The target is the lactose/cellobiose-specific IIA subunit of a PTS system from Bacilli.

Target sequence: MEIIVADQIIMGLILNAGDAKQHVYQALSYAKEGDFTSSEGEIAKADAALLEAHNLQTQFLAQEASGTKTEITALFVHSQDHLMTSITEINLIKEMIDLRKELSAKQ

Starting binder sequence: SKQEEKVRIAKERVEESGEIAGIFAARVKRQIENGDDPDDIAYNAFILSLAIRFFLQQVANYLLELARQ

Co-folded model of the target and the binder:
């Protein structure tokens, strides 16, 4: 397993979680217009970005389990917080999109 | 199906993240039993907290995918 350093963890988590949020909000915008096909396309892009963030977080935790210690700075803590809040936000937006789909189908 | 694949992937993520969290829980327990340096215990306890948060998020994701099945 390749060792990743704190800067790579920080940048990878922040950039990928941010990218995923951008796509899920674009998906919500399409859903508001009733364009659920384009909405699903943006959700897939959000999921791909979240996969990259997920893999990076898993790699970080696995290398910690193997004995590697990571420098814990305020910025590193921020990246962890950013990832977790972004995942929650994206899940909630997905539920809002699903709700709009259900309401649209009842009309 | 695409949904069955999502459930499978989510389950694998639960299993993997849970295994990692378990490693840190056992490590902290051993450190306390051994009377290790409190600063080392605190460090591993912090990492354990990150691993638990990540694990529980994977569990939540898995349950959401099951509900969509």
């Amino acid at each position: 397993m390749e060792i990743i350093v704190a800067d790579q963890i920080i940048m990878g988590l922040i950039l990928n979680a941010g990218d995923a949020k951008q796509h899920v909000y674009q998906a919500l915008s399409y859903a508001k217009e009733g364009d659920f096909t384009s909405s699903e396309g943006e959700i897939a892009k959000a999921d791909a970005a979240l996969l990259e963030a997920h893999n990076l977080q898993t790699q970080f935790l696995a290398q910690e389990a193997s004995g590697t210690k990571t420098e814990i700075t305020a910025l590193f803590v921020h990246s962890q917080d950013h990832l977790m809040t972004s995942i929650t936000e994206i899940n909630l937006i997905k539920e809002m999109i699903d709700l709009r789909k259900e309401l649209s189908a009842k009309q | 199906s695409k949904q069955e694949e999502k459930v499978r992937i989510a389950k694998e993520r639960v299993e993997e993240s849970g295994e990692i969290a378990g490693i840190f829980a056992a490590r902290v327990k051993r450190q306390i039993e051994n009377g290790d340096d409190p600063d080392d215990i605190a460090y591993n306890a912090f990492i354990l907290s990150l691993a638990i948060r990540f694990f529980l998020q994977q569990v939540a994701n898995y349950l959401l995918e099951l509900a969509r099945q």

All structures here are computed, and the effect of each change is inferred from a model's assessment of the predicted interface rather than measured.

The first trial makes the change I47N in the binder's second helix, where I47 rests against target E64. The variant scores far below the starting design, which remains the running best. The model cannot place the binder with confidence, so no new contacts can be read. A small polar amide is probably a poor substitute for the nonpolar packing of isoleucine.

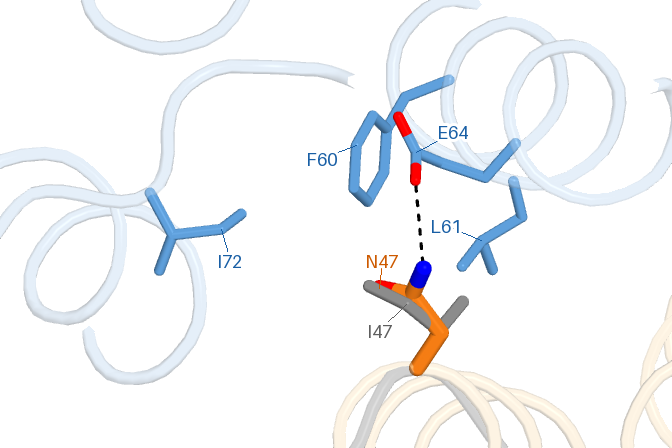
Binder change I47N, with the old side chain in gray, the new one in orange, and target F60, L61, E64 and I72 in blue. Throughout, dashed lines are the polar contacts of just the one model drawn; only those that persist from model to model count as bonds in the text.

Y43E and F46Q come next, together. Binder Y43 hydrogen-bonds to target E64 and the T70 backbone and lies against K69 and I72, while binder F46 also touches I72. Predicted affinity falls sharply, and no reliable binding arrangement emerges. Losing both rings beside target I72 may be responsible, as may a new negative charge near E64.

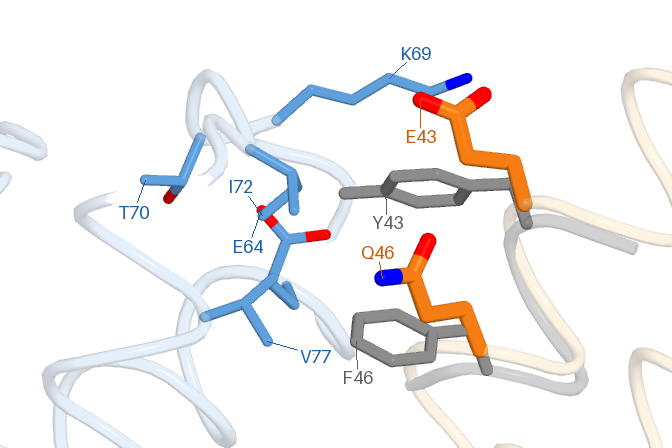
Binder changes Y43E and F46Q, with target E64, K69, T70, I72 and V77.

The third trial pairs F54W with Q57M, farther along the second helix. Binder F54 contacts target H54, Q57, L61 and M84, and the binder's own Q57 contacts target I87. The pair scores above the starting design and becomes the running best. The tryptophan keeps the phenylalanine's partners and adds target L83 and I87, while the methionine touches both M84 and I87. Fuller coverage of this hydrophobic patch is the likely benefit, though neither change can be credited alone.

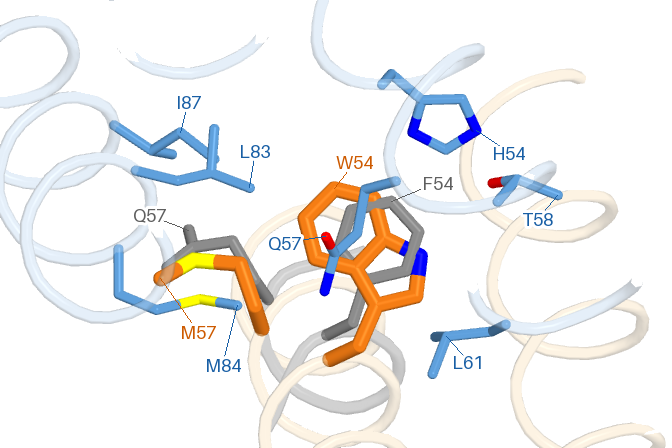
Binder changes F54W and Q57M, with target H54, Q57, L61, L83, M84 and I87.

Y43R and L50I replace the binder tyrosine that bonds to target E64 and T70, and the leucine that sits against target F60 and Q80. Predicted affinity is about the same, and the pair is not kept. Binder R43 forms a salt bridge with target E64 and retains the T70 backbone bond, and I50 keeps the leucine's partners. Elsewhere, binder F46 gains target V77, but binder D40 loses its salt bridge to target K69. These gains and losses may cancel.

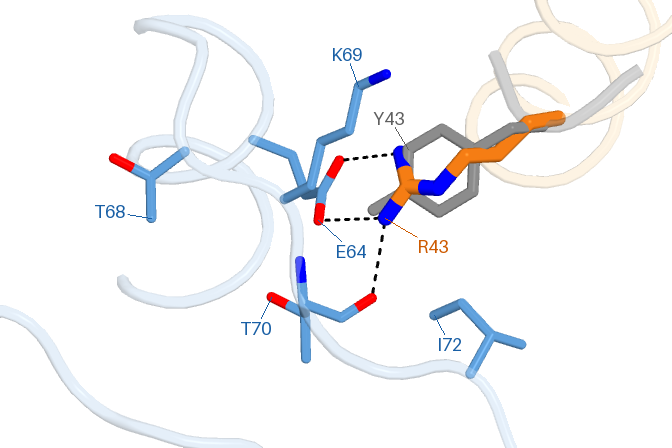
Binder change Y43R, with target E64, K69, T70 and I72.

In the binder's first helix, R13H is combined with R27W. R13 leans on target H54, and R27 hydrogen-bonds to the backbone of target E64 and A65. By the model, this variant is much less likely to bind. The histidine still touches target H54 and the tryptophan A65, but the backbone bonds disappear, as does binder I23's contact with A65. A plausible cause is that a rigid indole cannot reproduce the hydrogen bonds of arginine.

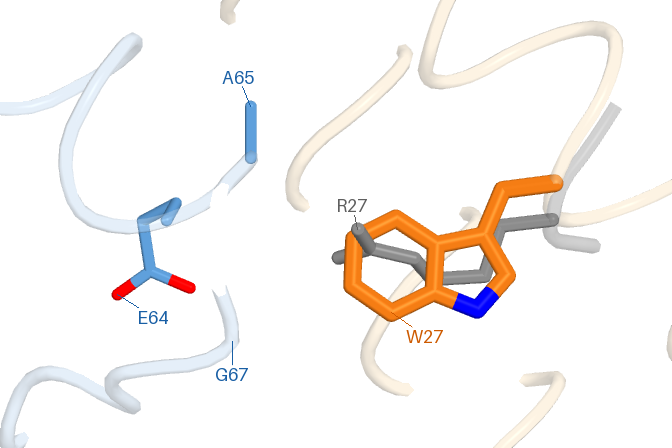
Binder change R27W, with target E64, A65 and G67.

L64Y and R68P alter the end of the second helix, where binder L64 grazes target N91 and R68 forms a salt bridge with target E95. The result scores far below the running best. The tyrosine hydrogen-bonds to target E95, but the proline makes no lasting contact, and binder N61 loses its hydrogen bond to target N91. Proline removes the charge and tends to disrupt helices, which may outweigh anything the tyrosine adds.

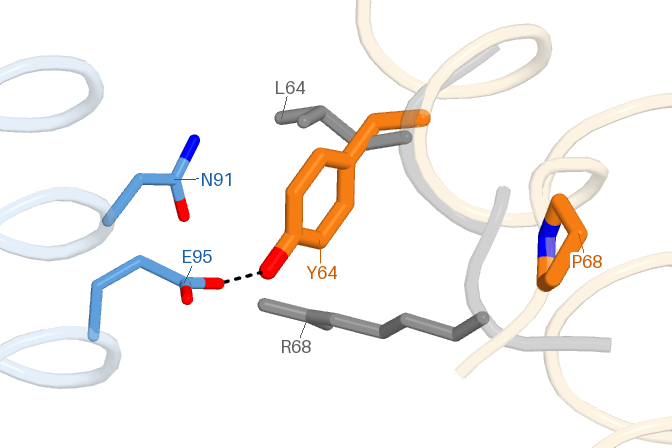
Binder changes L64Y and R68P, with target N91 and E95.

Y43F removes only the hydroxyl from the binder tyrosine that hydrogen-bonds to target E64 and T70. It scores level with the running best and is not carried forward. Both bonds vanish, while the ring stays against target K69 and I72. This suggests that the hydroxyl adds little net benefit, perhaps because its partners can bond to water instead.

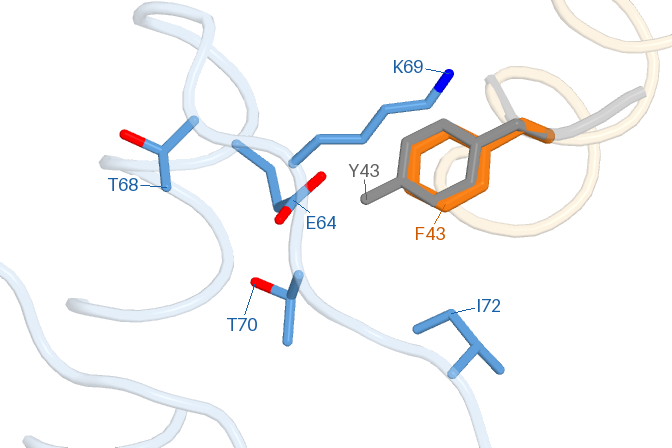
Binder change Y43F, with target E64, K69, T70 and I72.

I47R puts a positive charge in place of the binder isoleucine beside target E64. Predicted affinity falls steeply. The arginine forms a salt bridge with target E64, bonds to the T70 backbone and touches I72. However, binder R27 and Y43 lose their bonds to the backbone of target E64 and T70, respectively, and binder D40 loses target K69. The arginine seems to gain contacts at its neighbors' expense, and together with I47N it points to a need for a compact nonpolar residue here.

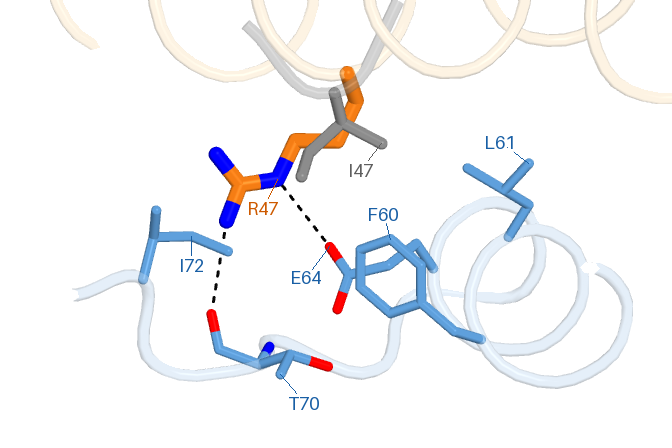
Binder change I47R, with target F60, L61, E64, T70 and I72.

R13Q exchanges the binder arginine lying against target H54 for a neutral amide. Predicted affinity hardly moves, and the running best keeps R13. Glutamine maintains the contact with target H54, so a positive charge appears unnecessary at this position.

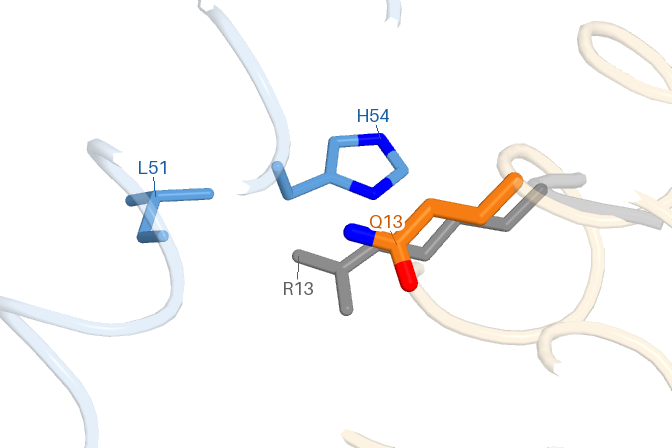
Binder change R13Q, with target L51 and H54.

The next trial combines R13M and R68V, replacing the binder arginines that meet target H54 and E95. The model rates this design far less likely to bind and gives it no dependable placement on the target. Since position 13 tolerates neutral glutamine, suspicion falls on V68, which cannot form a salt bridge and is a weak helix former. A cost from the methionine cannot be excluded.

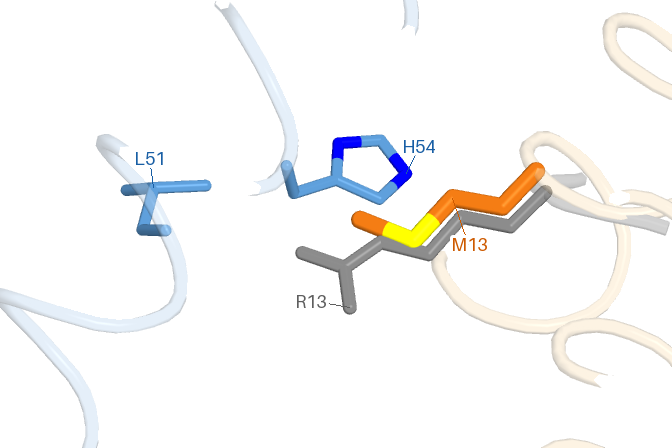
Binder change R13M, with target L51 and H54.

L50T places threonine in the middle of the second helix, where binder L50 touches target F60 and Q80. It scores below the running best. The threonine keeps Q80 but no longer reaches F60, although binder F46 picks up target V77. Isoleucine preserves the F60 contact in the earlier, neutral pair, so a nonpolar side chain large enough to reach that ring seems preferred.

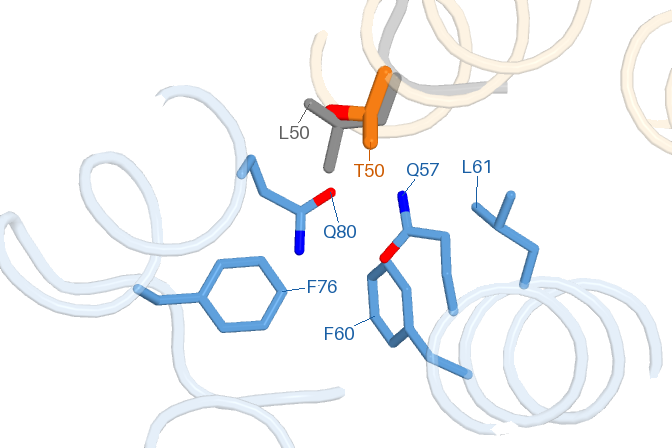
Binder change L50T, with target Q57, F60, L61, F76 and Q80.

A51L enlarges the adjacent binder residue, which only brushes target L61 in the running best. A large fall in predicted affinity follows. The leucine makes fuller contact with target L61, but binder I23 loses target A65. There is probably little room here, and the added bulk may push the first helix away from the target.

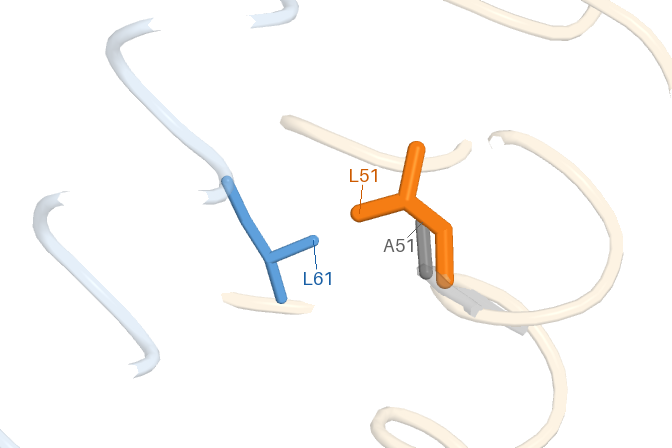
Binder change A51L, with target L61.

F24L changes a first-helix binder residue whose ring lies over target E64 and A65. Predicted affinity rises, and L24 joins W54 and M57 in the running best. The leucine itself contacts only target A65, but binder I20, Y43 and A51 gain packing against target A62, E64 and L61, respectively. The smaller side chain may let both helices settle more closely onto the target.

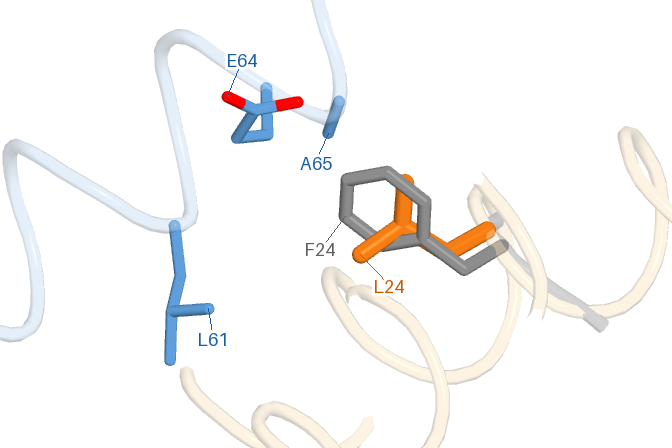
Binder change F24L, with target L61, E64 and A65.

R13H is now tried alone, again replacing the binder arginine next to target H54. The variant is about as likely to bind as the running best, by the model, and is not adopted. Histidine preserves the H54 contact. Although the running best has since changed, this suggests that R27W causes most of the loss when the two are paired.

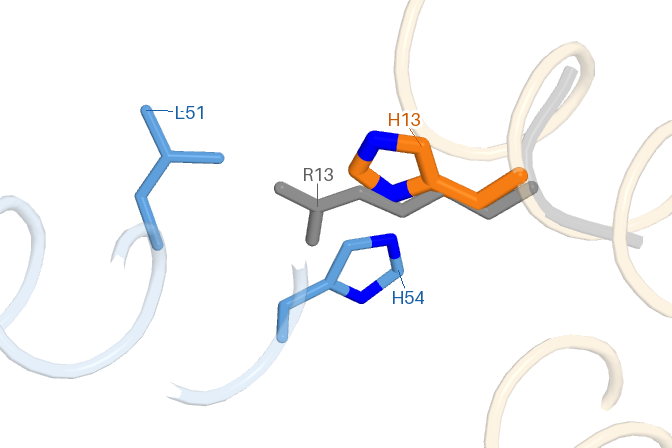
Binder change R13H, with target L51 and H54.

E16H and Q58Y change one residue in each helix. Binder E16 rests on target T58, and binder Q58 lightly touches target H54. Together they score far below the running best. The tyrosine packs against target H54 and hydrogen-bonds to it, and binder M57 also reaches it, but binder R13 loses that contact. The new histidine only skims target T58, and binder N61 loses its bond to target N91. Crowding around H54 could explain the result, as could the loss of the glutamate.

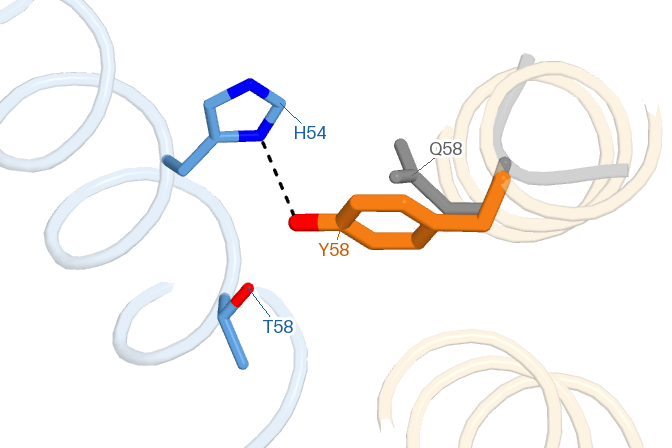
Binder change Q58Y, with target H54 and T58.

R13A shortens the binder side chain that contacts target H54 to a methyl group. Predicted affinity falls. Alanine scarcely reaches H54, and the hydrogen bond from binder N61 to target N91 is lost. With glutamine and histidine both tolerated, position 13 appears to need reach more than charge.

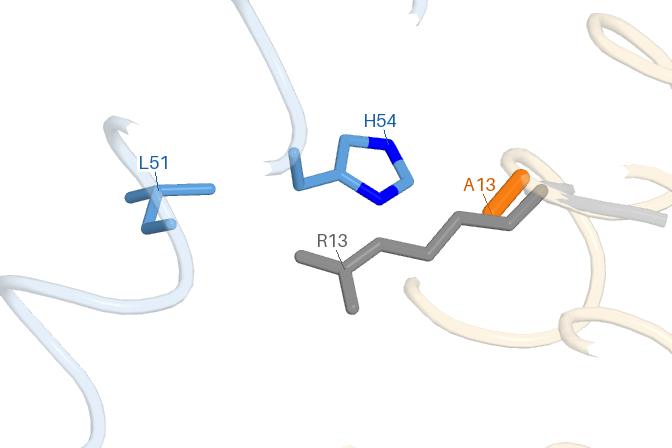
Binder change R13A, with target L51 and H54.

N61Q adds a methylene to the second-helix binder residue that hydrogen-bonds to target N91. By the model, the variant is more likely to bind, and it becomes the running best. The glutamine gives up that bond and makes only glancing contact with target I87 and N91, so its contacts do not explain the gain. Glutamine's greater tendency to form helices is one possible reason.

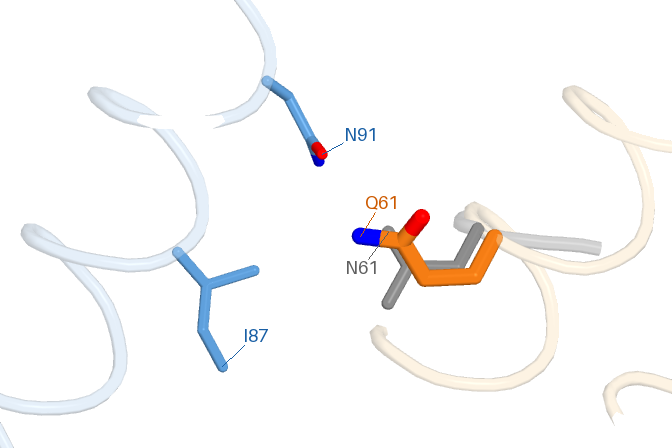
Binder change N61Q, with target I87 and N91.

The best design overall carries F24L, F54W, Q57M and N61Q. It scores far above the starting design, and its interface is predicted with confidence.

Final binder sequence: SKQEEKVRIAKERVEESGEIAGILAARVKRQIENGDDPDDIAYNAFILSLAIRWFLMQVAQYLLELARQ

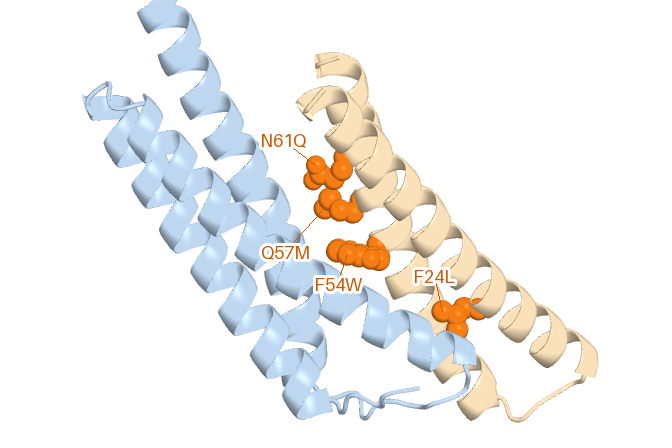
The whole final complex, with the target in pale blue, the binder in pale orange, and side chains that differ from the start as orange spheres.

Against this target, the predictions favor a binder with a closely fitted nonpolar face on its second helix. Large hydrophobic residues, here W54 and M57 together, cover the target patch formed by L61, L83, M84 and I87, and in the final design W54 also hydrogen-bonds to target T58. Binder position 50 favors a nonpolar side chain that reaches target F60, position 47 favors isoleucine over the polar and charged alternatives tried, and position 51 does better small. On the first helix, leucine is preferred to phenylalanine at 24.

Around this core, the predictions favor keeping binder R27 for its bonds to the backbone of target E64 and A65, and probably R68 for its salt bridge to target E95, though both are changed only in pairs. Binder position 13 needs enough length to reach target H54, and position 61 prefers glutamine to asparagine. Position 43 accepts tyrosine, phenylalanine or, alongside L50I, arginine. The model disfavors small polar residues in the core, added bulk at 51, and the combined replacement of the rings at 43 and 46 with glutamate and glutamine. It also disfavors variants that gain a hydrogen bond or salt bridge while displacing established contacts nearby.